User: How can a nanobody grip a site where exposed leucines and aromatic rings lie among polar side chains and open backbone? The target is bacterial small ribosomal subunit protein uS8.

Target sequence: MSMSDPIADMLTRIRNASSAKHEKVLMPGSKVKENLAKILEKEGFIAGYRMSDAADRPGSVLEVTLKYSPTRQAAINGIQRVSKPGLRVYRRADAIPRVLGGLGVAVLSTSKGLMTDREARKAHMGGEVICYVW

Starting nanobody: EVQLLESGGGEVQPGGSLRLSCAASGFTISSVIMSWYRQAPGKQREWVSHIFSNGNIYYAESVKGRFTISRDNAKNTLYLQMSSLRAEDTAVYYCARFLASRGEQADVWGQGTLVTVKP

Folding the sequences together gives this model.
């Protein structure tokens, strides 16, 4: 499952690491994962990310630094894969979902790249709903 | 059966306080996201506050510092303590449940309780 859906694998790794209160999480890197991490950082859900070469094998590694409050509460309360291989989910510009009344975000893949539900609404663009984060 | 029942609404003067309650049945409120929403006459329903299963609490900017969400897990009851009330806080207040697996919409709503802030 995770190998057939690398984005779902990324989200599961982040969810598990956040629940376990880990400081960092590693995963095989890719451009799509890096772009998703960039959105998560911009929206305040992670503290940062870094791409690097794998030390002992070909390919790249994405390192995500997780974010916690001073009271050890995770900035990510939940993260969910929405569109999946075999069951894609698309929304028109006028039907873009709100997550938790606007507290959370939806990440859409559009013709202009990955963006949040707020950005997609402002640009009047629909797309594939990749995930929800809250 | 899953139900939410709000109470505690009424008329209050500007600057006053009210405490709303939401009694939940058919599920454990500490296992889900619990929320308050409100709807003023002629306006869309708007988010007020969330309390997450892990205890994280979030407020809409318009109510920060004036409203406090809490829960009593033994009584399975959600609360909203409202203070420094203003005319614009007049609305029907609803409690709602979000399942973690369906983070985009609430799946259970209460009937609402009316709060009127008189000039």
């Amino acid at each position: 499952m995770s190998m057939s859906d690398p984005i779902a694998d990324m989200l599961t790794r982040i969810r598990n690491a956040s629940s376990a209160k880990h400081e960092k999480v590693l995963m095989p890197g890719s451009k799509v994962k890096e772009n998703l991490a960039k959105i998560l950082e911009k929206e305040g859900f992670i503290a940062g990310y870094r791409m690097s070469d794998a030390a002992d094998r070909p390919g790249s590694v994405l390192e995500v630094t997780l974010k916690y409050s001073p009271t050890r509460q995770a900035a990510i309360n939940g993260i969910q894969r929405v569109s999946k291989p075999g069951l894609r989910v698309y929304r028109r510009a006028d039907a873009i979902p709100r997550v938790l009344g606007g507290l959370g975000v939806a990440v859409l893949s559009t013709s202009k790249g990955l963006m949040t539900d707020r950005e997609a609404r402002k640009a009047h663009m629909g797309g594939e709903v990749i995930c929800y984060v809250w | 059966e899953v139900q939410l029942l709000e109470s505690g609404g009424g008329e209050v003067q500007p600057g006053g306080s009210l405490r709303l309650s939401c009694a939940a049945s058919g599920f454990t409120i500490s296992s889900v996201i619990m929320s308050w929403y409100r709807q003023a006459p002629g306006k869309q329903r708007e988010w007020v506050s969330h309390i997450f299963s892990n205890g994280n609490i979030y407020y809409a900017e318009s109510v920060k510092g004036r409203f406090t969400i809490s829960r009593d897990n033994a009584k399975n009851t959600l609360y909203l303590q409202m203070s420094s009330l203003r005319a614009e806080d007049t609305a029907v207040y609803y409690c709602a449940r979000f399942l973690a697996s369906r983070g985009e919409q609430a799946d259970v709503w209460g009937q609402g309780t009316l709060v009127t802030v008189k000039p």

Reply: It has to cover the greasy groups while offering partners to polar atoms that give up their water. All structures and binding outcomes here are computer predictions, not measurements. Numbering runs sequentially along each chain.

User: The first trial is F98->Y, in the binder's CDR3. What happens?

Reply: Predicted binding is improved, and Y98 enters the baseline. Both rings rest against target L100. The added hydroxyl has no evident partner, so the contacts do not explain the gain.

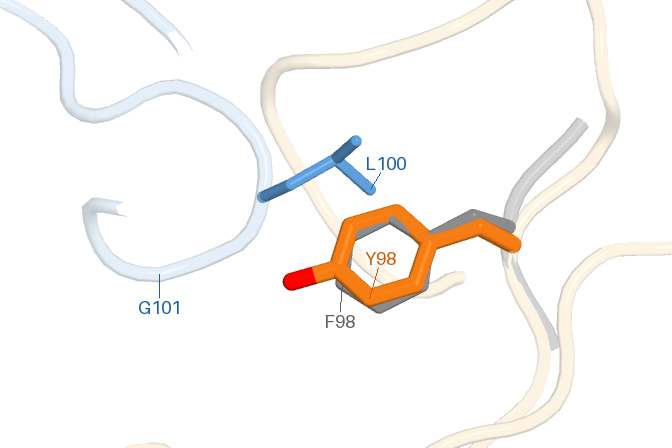
F98->Y beside target L100 and G101, with the old side chain gray, the new one orange and target residues blue. These views use one predicted model apiece and draw its polar contacts as dashes; the description keeps to bonds found in a majority of the models.

User: What about F52->A + N56->Y in CDR2?

Reply: This is a large predicted loss. In the baseline, binder F52 lies against target N77, L100, L103 and W134, while binder N56 hydrogen-bonds to N77. The variant cannot be placed reliably. Removing the ring may hollow out the interface, but the bulky tyrosine could also be responsible.

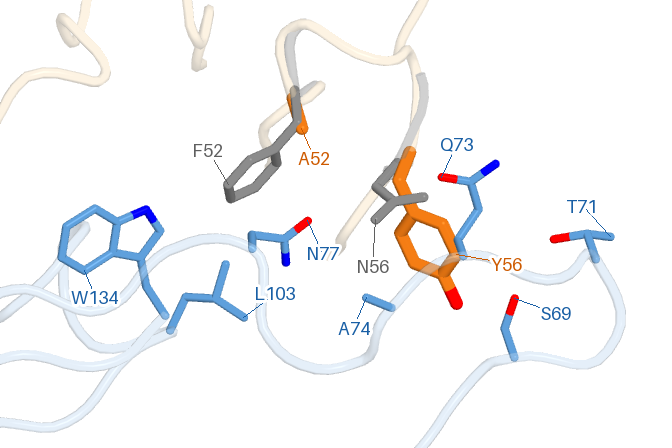
F52->A + N56->Y laid onto the baseline pose, near target Q73, N77, L103 and W134.

User: And Y98->I?

Reply: It is expected to hurt. Isoleucine still touches target L100, but the binder shifts: its H50 leaves L100, and its framework W47 leaves target L103. New contacts with target A74, N77 and W134 apparently do not compensate. A ring may seat the binder better than a branched chain.

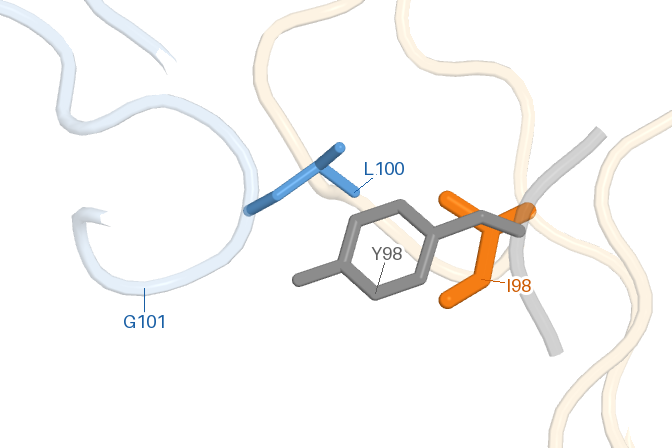
Y98->I next to target L100 and G101.

User: How does F52->Y fare?

Reply: Predicted affinity falls sharply. The ring keeps target N77, L100 and W134 but loses L103. Binder Y58 also loses L103, and binder H50 its hydrogen bond to the L100 backbone, although other contacts form. This largely nonpolar spot probably cannot take a hydroxyl without rearranging.

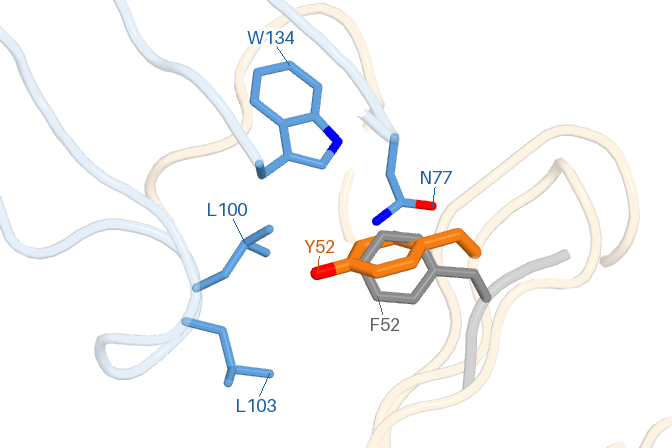
F52->Y among target N77, L100, L103 and W134.

User: What does Y58->L + G103->A do, across CDR2 and CDR3?

Reply: Predicted binding is essentially unchanged, so the baseline stays. Leucine gives up the tyrosine's hydrogen bond to target N77 and its contact with target L103. Alanine keeps glycine's backbone bond to target L100 and reaches target W134. Elsewhere, binder H50 loses its hydrogen bond while binder N54 and N56 gain new ones. Gains and losses may cancel.

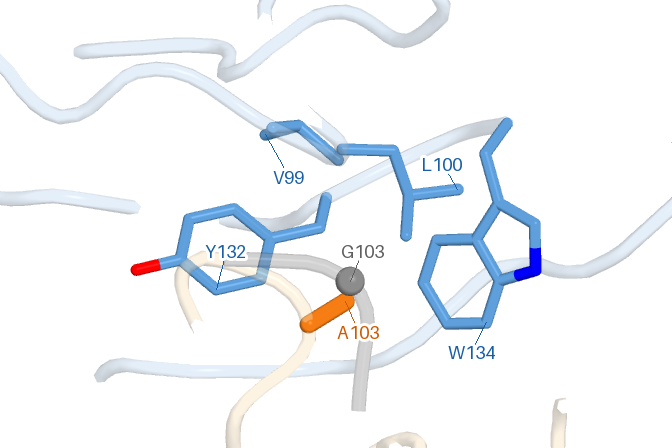
G103->A near target V99, L100, Y132 and W134.

User: And S101->T in CDR3?

Reply: Predicted affinity holds about level, and serine stays. Either residue only grazes target Q80 and W134, so the extra methyl probably has little to cover.

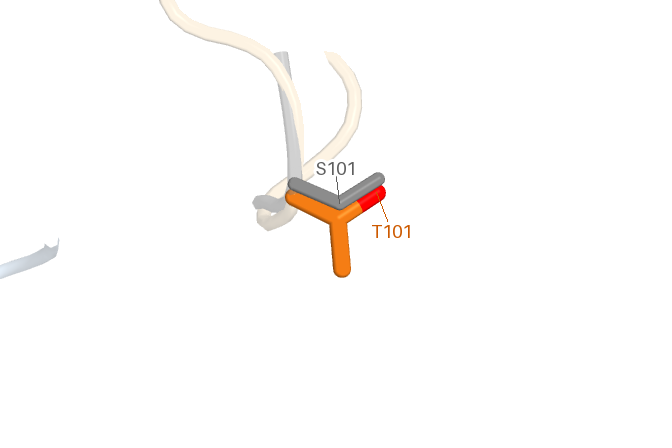
S101->T, with no target residue close enough to draw.

User: What comes of H50->L + E104->H, in CDR2 and CDR3?

Reply: The pair is predicted to destabilize the complex. Leucine still contacts target L100 and L103, but cannot make histidine's hydrogen bond to the L100 backbone. Binder H104 touches target V99 and Y132, without the glutamate's salt bridge to target R91 or hydrogen bond to Y132. Either polar loss could matter.

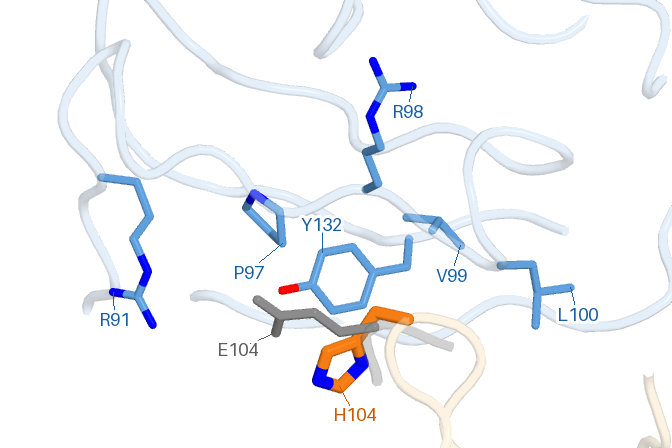
E104->H near target R91, P97, V99 and Y132.

User: How about N54->T + E104->R, in the same two loops?

Reply: Predicted binding is greatly reduced. In the baseline, binder N54 hydrogen-bonds to target Q73 and binder E104 pairs with target R91; the variant has no dependable pose. A positive charge facing R91 is a plausible cause, though this trial does not separate the substitutions.

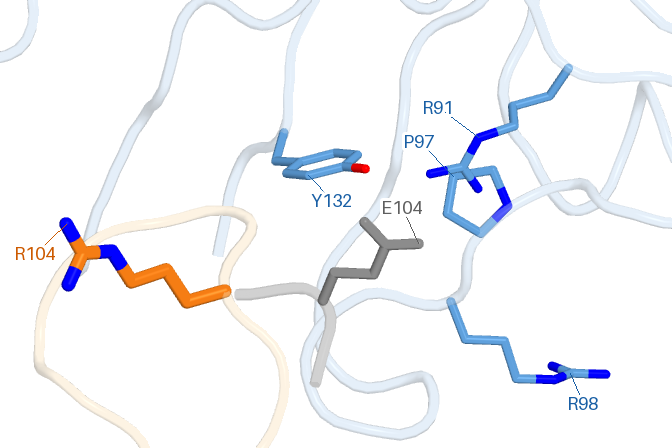
E104->R laid onto the baseline pose, near target R91, P97, R98 and Y132.

User: What about N54->D + N56->K?

Reply: This is a predicted gain, and both join the baseline. Binder D54 only brushes target Q73, losing the hydrogen bond. Binder K56 keeps a bond to target N77, lies along Q73 and adds a bond to the target A74 backbone. Lysine's reach probably suits this polar edge, but neither substitution is tested alone.

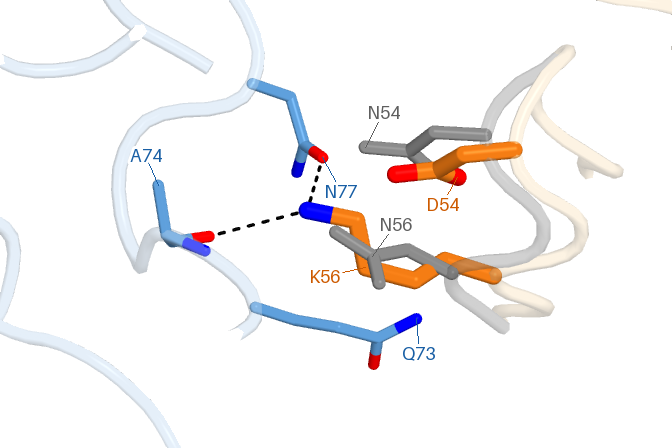
N54->D + N56->K beside target Q73, A74 and N77.

User: And K56->E + E104->T?

Reply: Together they are expected to hurt badly. No trustworthy pose emerges. Glutamate cannot donate hydrogen bonds as lysine can around target A74 and N77, and threonine may be too short to replace binder E104, which in this baseline bonds to target Q80 and touches Y132.

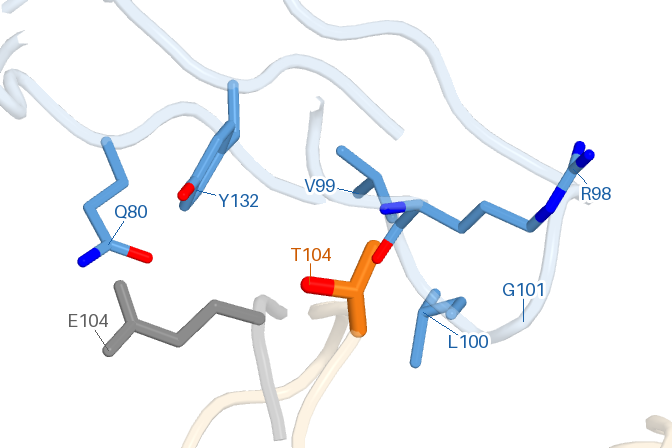
E104->T laid onto the baseline pose, near target Q80, R98 and Y132.

User: What happens with G103->P?

Reply: Predicted affinity rises substantially, and P103 is carried forward. Glycine offers only a backbone hydrogen bond to target L100. Proline preserves it and fits its ring against target V99, L100, Y132 and W134, while binder S101 gains a backbone hydrogen bond to target Q80. The ring likely fills a hydrophobic recess and may also stiffen CDR3.

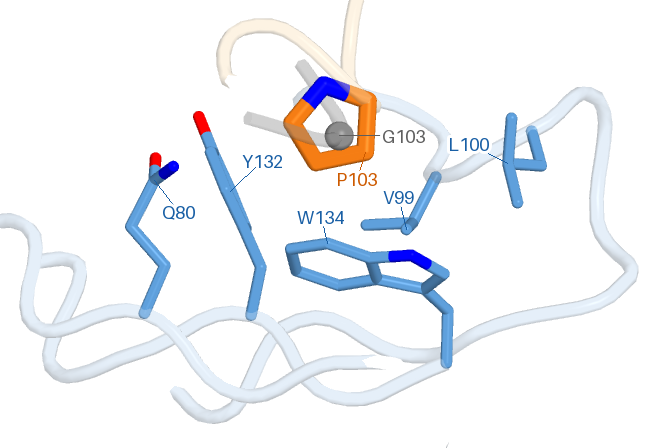
G103->P among target Q80, V99, L100, Y132 and W134.

User: How does Y98->K do?

Reply: It is predicted to destabilize the complex severely. Tyrosine leans on target L100, whereas the lysine variant has no reliable placement. A flexible, charged chain is presumably a poor cover for that leucine.

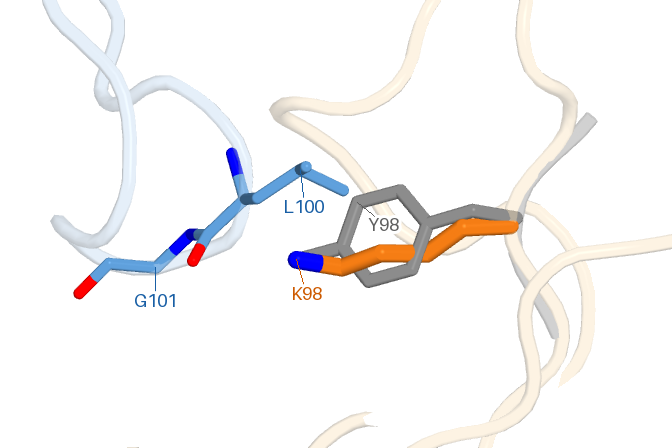
Y98->K laid onto the baseline pose, beside target L100 and G101.

User: And H50->S + E104->R?

Reply: A large predicted loss follows. The binder adopts a different pose, in which serine merely skims target L103 and lacks histidine's bond to target L100. Arginine leaves target Y132 and bonds to the backbone of target G102 and L103. Both variants carrying R104 fare poorly, but each has a second substitution.

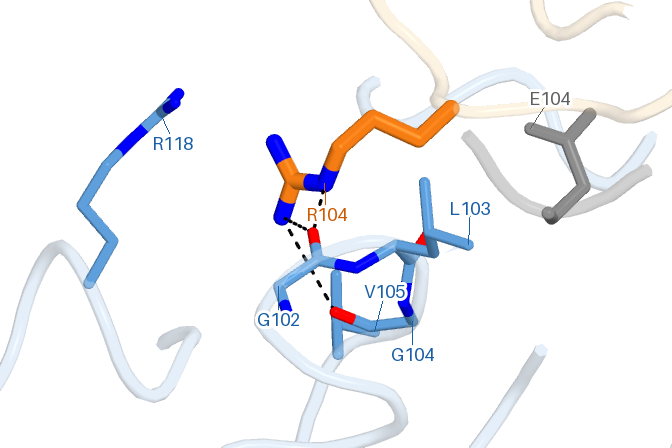
E104->R near target G102 and L103, with the old binder laid onto the new pose.

User: What about E104->D?

Reply: Predicted binding is about the same, and glutamate remains. Aspartate keeps the contact with target Y132 and hydrogen-bonds to it, suggesting that either length of acid fits.

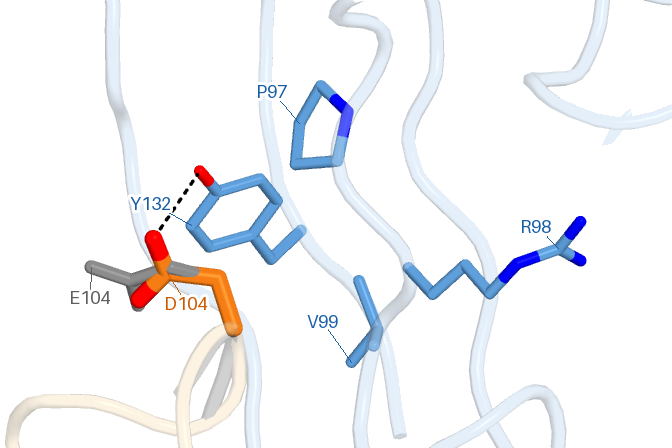
E104->D near target P97, R98, V99 and Y132.

User: What does F52->N do?

Reply: Predicted affinity falls steeply. The variant yields no credible pose. A small amide probably cannot replace a phenyl ring spanning target N77, L100, L103 and W134.

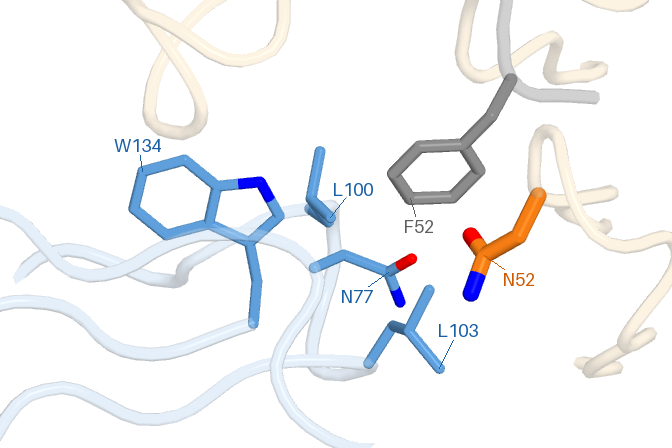
F52->N with target N77, L100, L103 and W134.

User: And P103->N?

Reply: Predicted binding is much reduced. Asparagine retains the backbone bond to target L100 and touches L100 and W134, but loses target V99 and Y132. The bond from binder S101 to target Q80 also disappears. That points to proline's nonpolar shape and rigidity as its advantage.

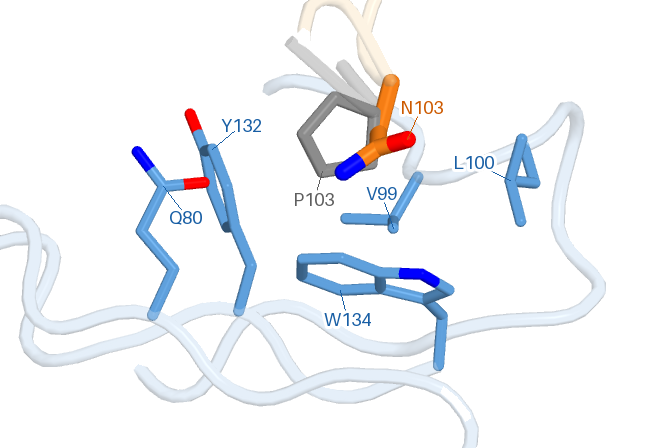
P103->N among target Q80, V99, L100, Y132 and W134.

User: Which design is best overall?

Reply: The one carrying F98->Y + N54->D + N56->K + G103->P. Its predicted binding is far better than that of the start, and its interface is confidently modelled.

Its sequence: EVQLLESGGGEVQPGGSLRLSCAASGFTISSVIMSWYRQAPGKQREWVSHIFSDGKIYYAESVKGRFTISRDNAKNTLYLQMSSLRAEDTAVYYCARYLASRPEQADVWGQGTLVTVKP

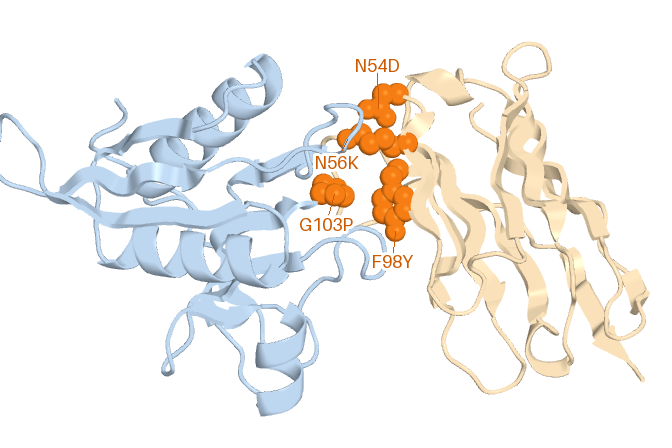
The whole final complex, with the target pale blue, the binder pale orange and side chains that differ from the start as orange spheres.

User: What does this target want from a binder?

Reply: The predictions favor close-fitting rings around target L100, L103 and W134: phenylalanine at binder position 52, proline at 103 and an aromatic, preferably tyrosine, at 98. Binder H50 and P103 hydrogen-bond to the L100 backbone, while framework Y37 and W47 cover target G101.

At the polar edges, they favor binder K56, together with D54, toward target Q73, A74 and N77, and an acid at binder position 104 beside target Y132. Binder Y58 also bonds to N77, though it is replaceable alongside A103.

They disfavor shrinking F52 or adding a hydroxyl to it, isoleucine or lysine at 98, and asparagine at 103. Replacing H50, reversing the charge at 56 or removing the acid at 104 also looks unfavorable, although that evidence comes only from paired substitutions.